Substitutions in an antibody Fv designed against a gamma-butyrobetaine hydroxylase-like domain

The target was the gamma-butyrobetaine hydroxylase-like N-terminal domain-containing protein from Bradymonadales: MGYVPHPTEIEYKSAQRALRMSFSDDHESVYPTRYLRGFCPCARCQGHTSGPHRFIEHEPAQAEVVDVRQVGNYAINIVFADGHDTGIYSFQRLRELCPCPRCMPTGLKDEYR

The starting design was an antibody Fv: VH: QVQLVQSGAEVKKPGSSVKVSCKASGGSISGPLISWVRQAPGQGLEWMGWIIPSVGLANYAQKFQGRVIITADESSNTAYMELNSLKSEDTAVYYCAKIEFTIIIRGGGVSYKMTEIWGQGTMVTVSS VL: DIVLTQTPLSLPVSLGDQASISCRSSQSLLDSGGDSYLHWYLQKPGQSPKLLIYKVSNRASGVPDRFSGSGSGTDFTLKISRVEAEDLGVYFCSQFRGSRRVTFGAGTKLELK

Backbone model:
């Protein structure tokens, strides 16, 4: 399928509790921290399933972000306040998860907020 | 810029309780954490606990378990710390503090900007 | 609980001196990504503490570049290249990472000879 545009900027502001990404195709994505925690891709969170990842509800304290780190040129690692730091979010996966009205016409569910 | 304004000084008798307020102005009380820290006269800093204001969940230092209650009310933009069964050794200045940070990743570089905001402190004196 | 030991407890200086303050942790503060969550505060007489350095070496907003932090794991150092009158006060190291418990060192008083 098509090439995934590369992010030109990734920004996390603690006061907004959301991760913002700008992509090379001028697409803007905003991910609430609870949404990112619920779709953490690591085997601990999702298991070793071959199926699509599912939203896993966590306590809000488990979704507070304390750090965001770049992994190579393809991903980020998000560090949560409860110590969970094993999720590697590829840029391809983050683009697939974009919750904007164009990417997700049904909109974000309340539980993801 | 966000400011944290605390309630005024209090004089209390042993065995009573105190509730100190911490109101945010120029911004929100919300964020990762609001911490409460105290300092007895001439002594160092002692962490009492924190709260995540958006959900009202708190964690306490072991020393204060069972005596401290930390709460937040987003509608009034205020956090609270209540210390029960007061003793003379609880005489201290009590502070609230809030951390805000921004992380930017651009062009393979990382920029990290951090601000921590402290309230002015509330003197609580426990004497008979 | 993690114990932070500061040395010295009192540091007499003349203005313009270099100053160095040590903080040792009873347990490693490294996370899986190689970051250490050790922070430095300055409390001037009659004032609230103020964050000076975050995560070992990151200066907080408005902190002059004469302040630098270094170290990893269990041993950390705060340095002041040229002490000014406004730098006098008590310096505390602290460890905290998100919703985990927090501890402070006992403090180092930077004072004029």
């Amino acid at each position: 399928m098509g090439y995934v545009p590369h992010p030109t900027e990734i920004e996390y502001k603690s006061a907004q509790r959301a991760l913002r990404m700008s992509f090379s195709d001028d697409h803007e994505s905003v991910y609430p921290t609870r949404y990112l925690r619920g779709f953490c891709p690591c085997a601990r969170c999702q298991g070793h399933t071959s199926g699509p990842h599912r939203f896993i509800e966590h306590e809000p304290a488990q979704a507070e972000v304390v750090d965001v780190r770049q992994v190579g040129n393809y991903a980020i690692n998000i560090v949560f306040a409860d110590g969970h730091d094993t999720g590697i979010y590829s840029f391809q996966r983050l683009r697939e998860l974009c919750p904007c009205p164009r990417c997700m016409p049904t909109g974000l569910k309340d539980e993801y907020r | 810029q966000v400011q944290l304004v605390q309630s005024g000084a209090e004089v209390k008798k042993p065995g009573s309780s105190v509730k100190v307020s911490c109101k945010a102005s120029g911004g929100s009380i919300s964020g990762p954490l609001i911490s409460w820290v105290r300092q007895a006269p001439g002594q160092g800093l002692e962490w009492m606990g924190w709260i995540i204001p958006s959900v009202g969940l708190a964690n306490y230092a072991q020393k204060f378990q069972g005596r401290v209650i930390i709460t937040a009310d987003e509608s009034s933009n205020t956090a609270y710390m209540e210390l029960n069964s007061l003793k003379s050794e609880d005489t201290a200045v009590y502070y609230c503090a809030k951390i805000e940070f921004t992380i930017i990743i651009r062009g393979g570089g990382v920029s990290y900007k951090m601000t921590e905001i402290w309230g002015q402190g509330t003197m609580v004196t426990v004497s008979s | 609980d993690i114990v932070l030991t500061q040395t010295p407890l009192s540091l007499p200086v003349s203005l313009g001196d270099q100053a160095s303050i040590s903080c040792r942790s009873s347990q490693s503060l490294l996370d899986s990504g190689g970051d250490s969550y050790l922070h430095w505060y300055l409390q001037k007489p009659g004032q609230s503490p103020k964050l000076l350095i975050y995560k070992v070496s990151n200066r907080a907003s408005g902190v002059p570049d004469r302040f630098s932090g270094s170290g990893s794991g269990t041993d950390f150092t705060l340095k002041i290249s040229r002490v000014e009158a406004e730098d006098l006060g008590v310096y505390f190291c602290s460890q905290f990472r998100g919703s985990r418990r927090v501890t402070f060192g006992a403090g180092t008083k930077l004072e004029l000879k």

Binder residues carry the prefix H: (heavy chain) or L: (light chain), target residues have no prefix, and numbering is sequential along each chain. All structures and effects on binding came from computation, not experiment.

The site centred on two target strands, Thr8 to Lys13 and Val66 to Gln70. In CDR-H3, H:Phe101, H:Ile103 and H:Ile105 formed backbone hydrogen bonds with Ser14, Tyr12 and Ile10, while their side chains reached Val66, Asp67, Val68 and Gln70. The light chain added salt bridges to Asp67, Arg69 and Asp85. Each round modified the working design, the best found up to that point.

In round 1, with H:Tyr112His and L:Ser99Tyr, predicted binding went up. Position H:112 only grazed Asp67 with either residue. L:Ser99 had hydrogen-bonded to the Ala81 backbone, whereas the tyrosine lay against Ala81 and Glu64, and elsewhere H:Ser54 gained a hydrogen bond to Arg17. The ring may have buried more surface, although its contribution was not isolated. Both substitutions were carried forward.

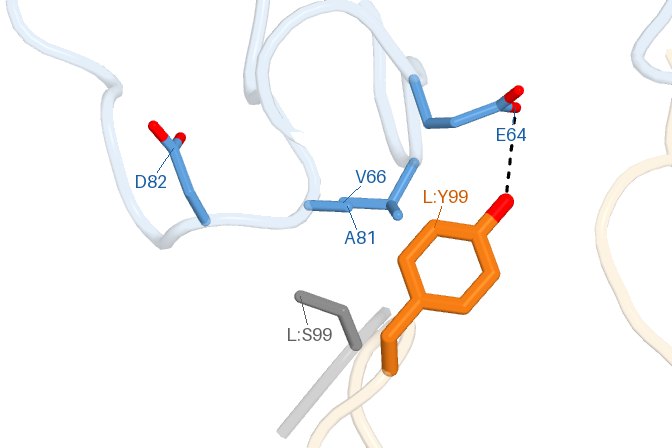
L:Ser99Tyr beside Glu64, Val66 and Ala81, with the old side chain gray, the new one orange and target residues blue. Throughout, dashed lines are the polar contacts of just the one model drawn; the description keeps to bonds found in a majority of the models.

Round 2 introduced L:Gly33Glu and L:Tyr54Arg, which were predicted to leave binding about level with the working design. The glutamate rested against Arg69, which the glycine had only brushed, but formed no salt bridge. Framework position L:54 had no stable target contact before or after. Neither substitution was kept.

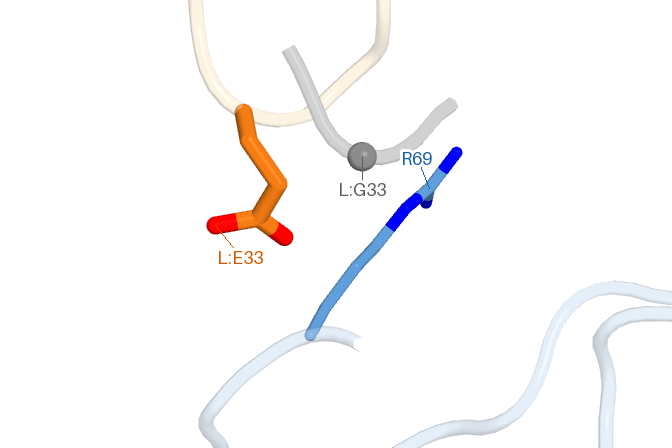
L:Gly33Glu beside Arg69.

When H:Thr102Met and H:Ile105Gln were applied in round 3, the interaction was expected to weaken greatly. H:Thr102 had contacted Lys13, and H:Ile105 had lain against Gln70 while pairing with the Ile10 backbone. The variant could not be placed reliably on the target, so its contacts were unknown, and it was discarded.

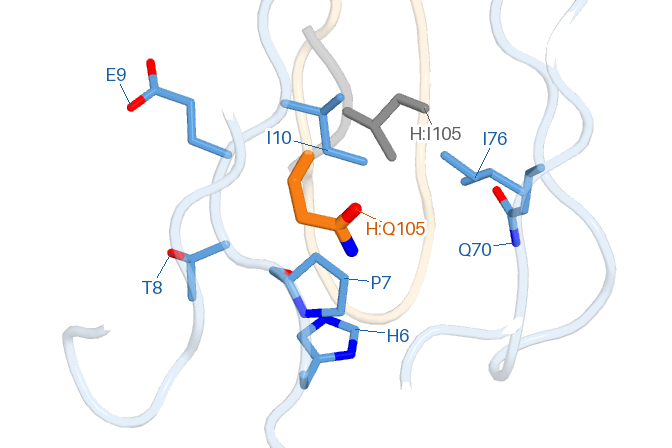
H:Ile105Gln with Ile10, Gln70 and Ile76.

With H:Phe101Asn and H:Ile103Asn in round 4, computed binding fell steeply. The phenylalanine had nestled against Tyr12, Ser14 and Val66, and the isoleucine against Asp67 and Val68. No dependable complex emerged, but two small amides would plausibly cover this largely nonpolar patch poorly. The working design stood.

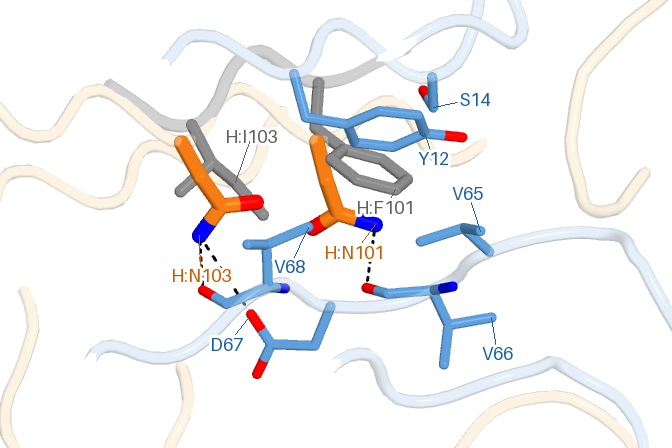
H:Phe101Asn and H:Ile103Asn with Tyr12, Ser14, Val66 and Val68.

Round 5 combined H:Ser54Val with L:Arg97Tyr and was predicted to give about as good a binder as before. At H:54, packing against Arg17 replaced a hydrogen bond to it. The tyrosine made only glancing contacts, giving up the salt bridge to Asp85 but also removing a positive charge near Arg69. These effects may have cancelled, and the pair was not retained.

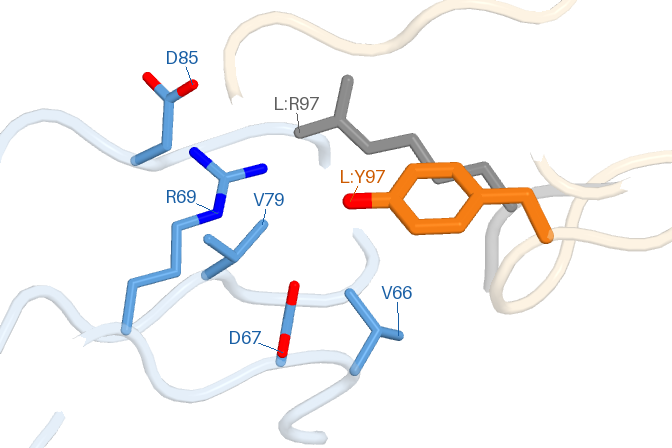
L:Arg97Tyr with Asp67, Arg69 and Asp85.

After H:Phe101Ile and H:Gly108Ser in round 6, the modelled interaction weakened. The isoleucine preserved the backbone hydrogen bonds to Ser14 and contact with Val66, but no longer packed against Tyr12 or Ser14, suggesting that hydrophobicity alone could not replace the ring. H:108 lost a marginal contact with Gln70. Both substitutions were dropped.

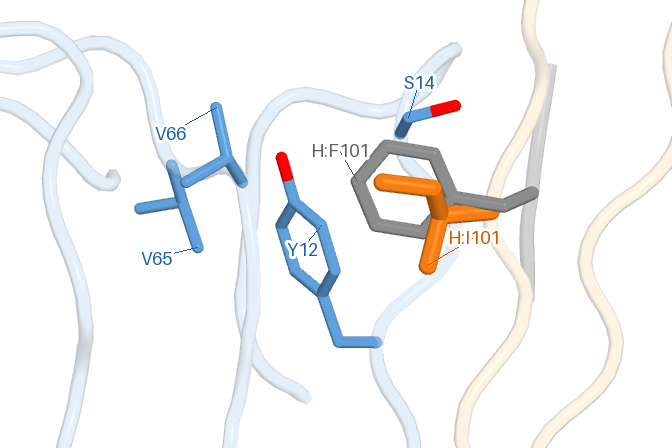
H:Phe101Ile with Tyr12, Ser14 and Val66.

In round 7, with H:Ile105Gln and L:Arg97Tyr, predicted binding dropped sharply. The replaced side chains had contacted Gln70 and Asp85, respectively, and the variant, which had no credible placement, was rejected. Because L:Arg97Tyr had appeared in a neutral pair in round 5, the glutamine was the likelier cause.

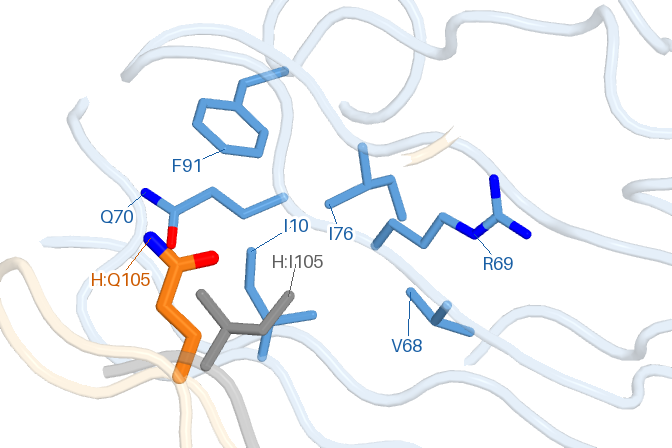
H:Ile105Gln with Ile10, Val68, Gln70 and Phe91.

Round 8 tested H:Arg106Trp and L:Gly33Ala, which were predicted to make a much poorer binder. H:Arg106 had formed a salt bridge with Glu9 that tryptophan could not reproduce, whereas L:Gly33 had scarcely reached Arg69. Loss of the charge was a plausible explanation, although the new binding geometry was uncertain. The pair was set aside.

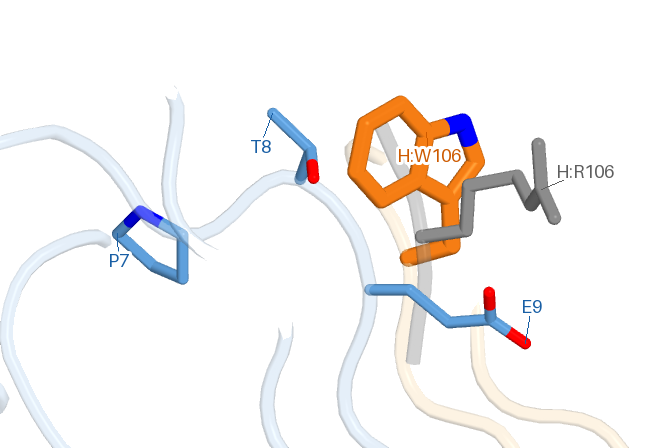
H:Arg106Trp with Pro7, Thr8 and Glu9.

When H:Gly109Gln and L:Gly98Met were applied in round 9, the interaction was expected to strengthen greatly. The contacts did not explain this. H:109 lost its faint contact with Gln70, and L:98 still only skimmed Val66. Elsewhere H:Glu100 came to rest on Ala15, while L:Asp31 lost its salt bridge to Arg69, and L:Ser32 and L:Tyr37 lost hydrogen bonds to Asp85 and Asp67. Replacing flexible glycines may have altered the loops' preferred shapes. Both substitutions entered the working design.

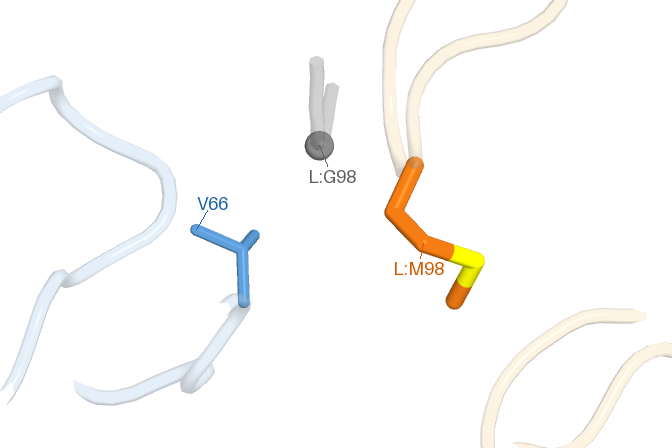
L:Gly98Met beside Val66.

With H:Glu100Asp and H:Phe101His in round 10, computed binding went down. The shorter aspartate largely withdrew from Ala15. Histidine retained the phenylalanine's contacts and added a hydrogen bond to the Val65 backbone, so the cost may have come from burying a more polar ring, from the looser fit at Ala15, or from both. Neither was adopted.

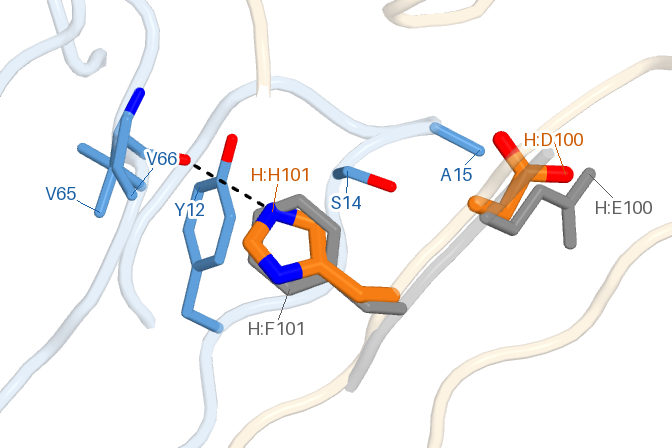
H:Phe101His and H:Glu100Asp with Tyr12, Ala15, Val65 and Val66.

Round 11 paired H:Ser54Ile with H:Ile103Val and yielded a poorer predicted binder. H:54 again exchanged its Arg17 hydrogen bond for packing. The valine kept the Tyr12 backbone pairing and contact with Val68 but, one carbon smaller, no longer lay against Asp67. Since a similar exchange at H:54 had seemed tolerable in round 5, the valine was the more probable liability. The pair was discarded.

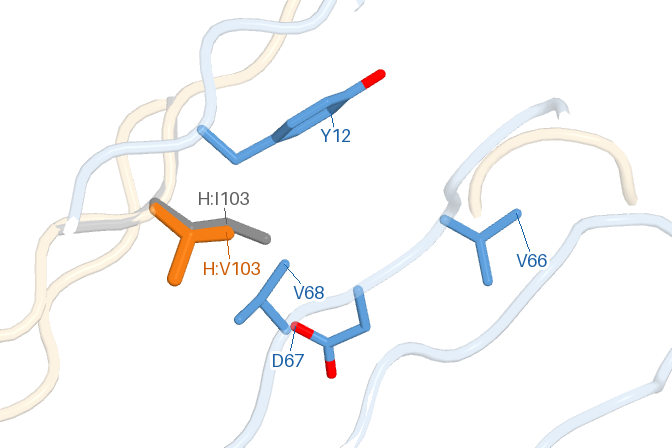
H:Ile103Val with Tyr12, Asp67 and Val68.

After H:Gly31Glu and H:Thr102Asn in round 12, the modelled interaction became far weaker. The glutamate turned faint contacts into packing with Ala15 and a salt bridge to Arg17, while H:102 shifted from Glu11 to Lys13. These contacts hardly accounted for the loss, though asparagine generally suits an extended strand less well than threonine. The working design was unchanged.

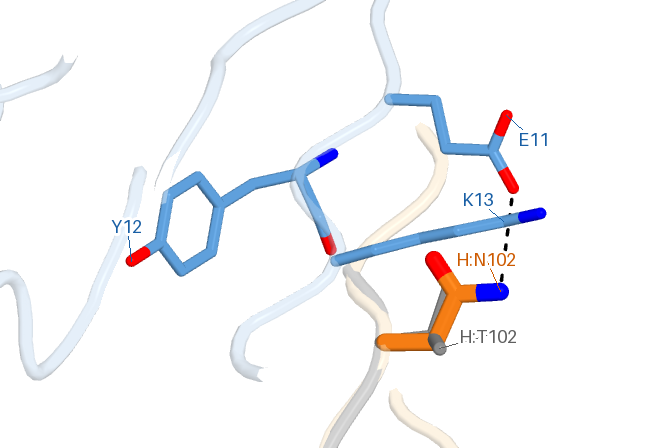
H:Thr102Asn with Glu11, Tyr12 and Lys13.

In round 13, with H:Ser30Arg and H:Phe101Val, predicted binding fell by a wide margin. H:30 lost its backbone hydrogen bond to Arg17. The valine remained hydrogen-bonded to Ser14 but lost the ring's packing against Tyr12, Ser14 and Val66, consistent with a need for a large nonpolar side chain. Both were rejected.

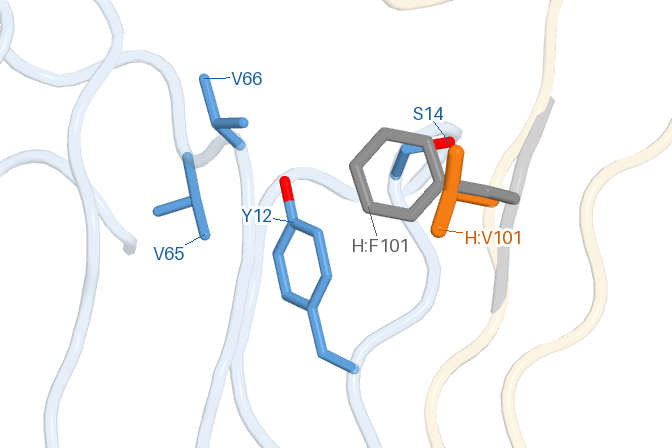
H:Phe101Val with Tyr12, Ser14 and Val66.

Round 14 brought in H:Thr102Tyr and L:Tyr99Leu, which were predicted to leave a far poorer binder. H:Tyr102 added a hydrogen bond to Glu11 and contact with Lys13. The leucine stayed against Val66 and Ala81 but lost both packing and the hydrogen bond that L:Tyr99 by then made with Glu64. H:Glu100 also left Ala15. These losses may have outweighed the gains, and the pair was dropped.

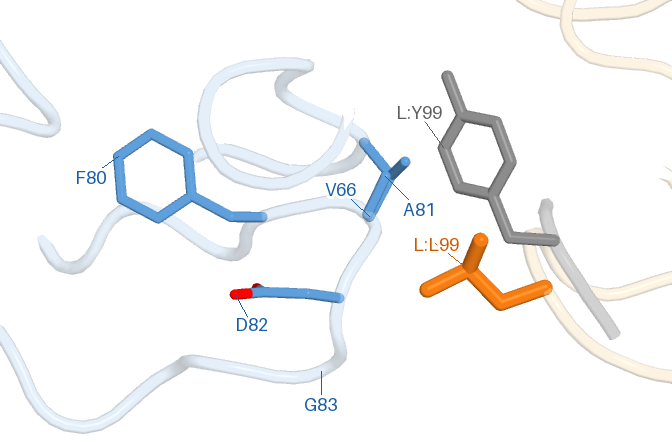
L:Tyr99Leu with Val66, Phe80 and Ala81, the earlier binder superimposed on the new pose.

When H:Arg106Asn and L:Tyr99Phe were applied in round 15, the interaction was expected to weaken. The short, neutral asparagine forfeited the Glu9 salt bridge. Phenylalanine, lacking the hydroxyl, kept Val66 but lost Glu64 and Ala81, while H:Ser54 switched from Arg17 to Glu64. Either substitution could have been responsible, and neither was kept.

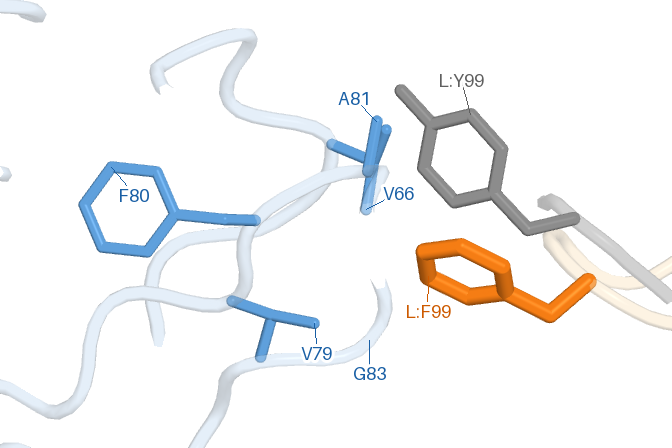
L:Tyr99Phe with Val66, Val79 and Ala81, the earlier binder superimposed on the new pose.

With H:Pro32Glu and H:Ile105Gln in round 16, computed binding declined steeply. H:32 lost its packing against Ser14 and its backbone hydrogen bond to Arg17. The glutamine preserved the Ile10 backbone pairing and lay against Ile10 and Gln70, so any penalty from it probably reflected an amide in nonpolar surroundings. This pair was also rejected.

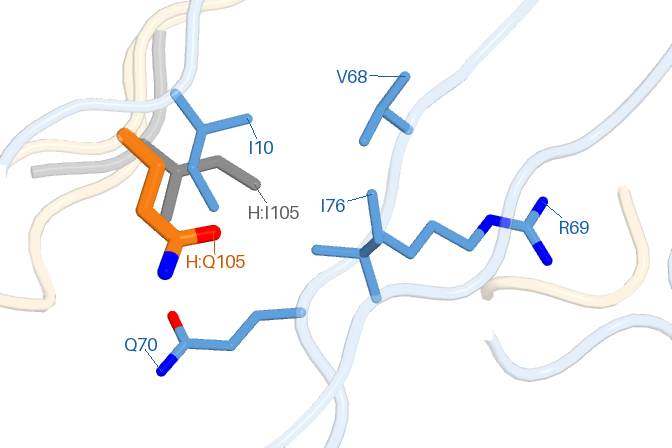
H:Ile105Gln with Ile10, Val68, Gln70 and Ile76.

Round 17 introduced H:Pro32Tyr and H:Val55Arg, giving a poorer predicted binder. The tyrosine contacted Ala15 in place of Ser14 and Arg17. The arginine gave up the valine's contact with Pro60 and formed a salt bridge with Glu64, but also pressed against the like-charged Arg17, which may have offset that gain. Neither was retained.

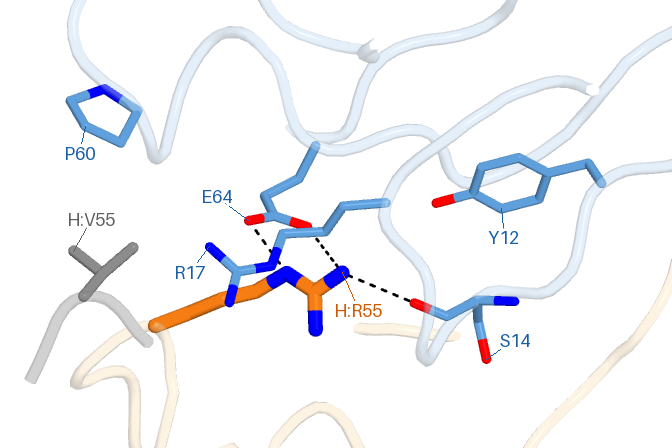
H:Val55Arg with Arg17, Pro60 and Glu64.

The best design overall carried H:Tyr112His and L:Ser99Tyr from round 1, and H:Gly109Gln and L:Gly98Met from round 9. It was predicted to bind far better than the start, with moderate confidence in its modelled interface.

Its sequence was: VH: QVQLVQSGAEVKKPGSSVKVSCKASGGSISGPLISWVRQAPGQGLEWMGWIIPSVGLANYAQKFQGRVIITADESSNTAYMELNSLKSEDTAVYYCAKIEFTIIIRGGQVSHKMTEIWGQGTMVTVSS VL: DIVLTQTPLSLPVSLGDQASISCRSSQSLLDSGGDSYLHWYLQKPGQSPKLLIYKVSNRASGVPDRFSGSGSGTDFTLKISRVEAEDLGVYFCSQFRMYRRVTFGAGTKLELK

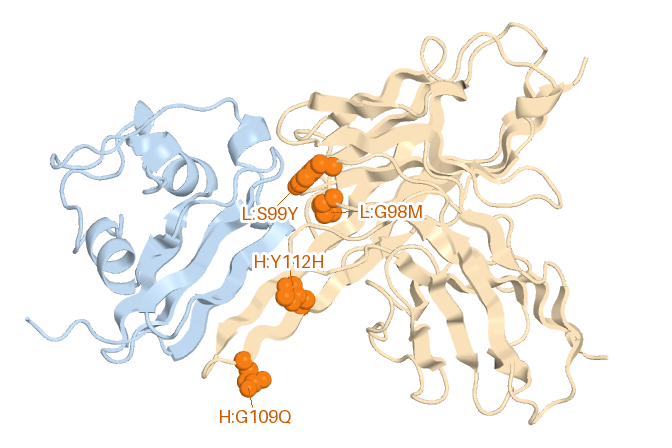
The final complex, with the target pale blue, the binder pale orange and side chains that differ from the start as orange spheres.

Because substitutions came in pairs, the preferences of individual positions remained inferences. The predictions favored an extended CDR-H3 paired with the target backbone from Ile10 to Ser14, bearing a nonpolar aromatic ring at H:101 and isoleucines at H:103 and H:105. Around this core they favored glutamate at H:100, threonine at H:102, arginine at H:106 facing Glu9, proline at H:32, and a tyrosine at L:99 able to reach Glu64. Glutamine at H:109 and methionine at L:98 were together preferred to glycines, for reasons that remained unclear. The predictions argued against smaller or more polar side chains at H:101, H:103 and H:105, against removing the charge at H:106, and against expecting a new peripheral salt bridge to compensate for disturbed packing.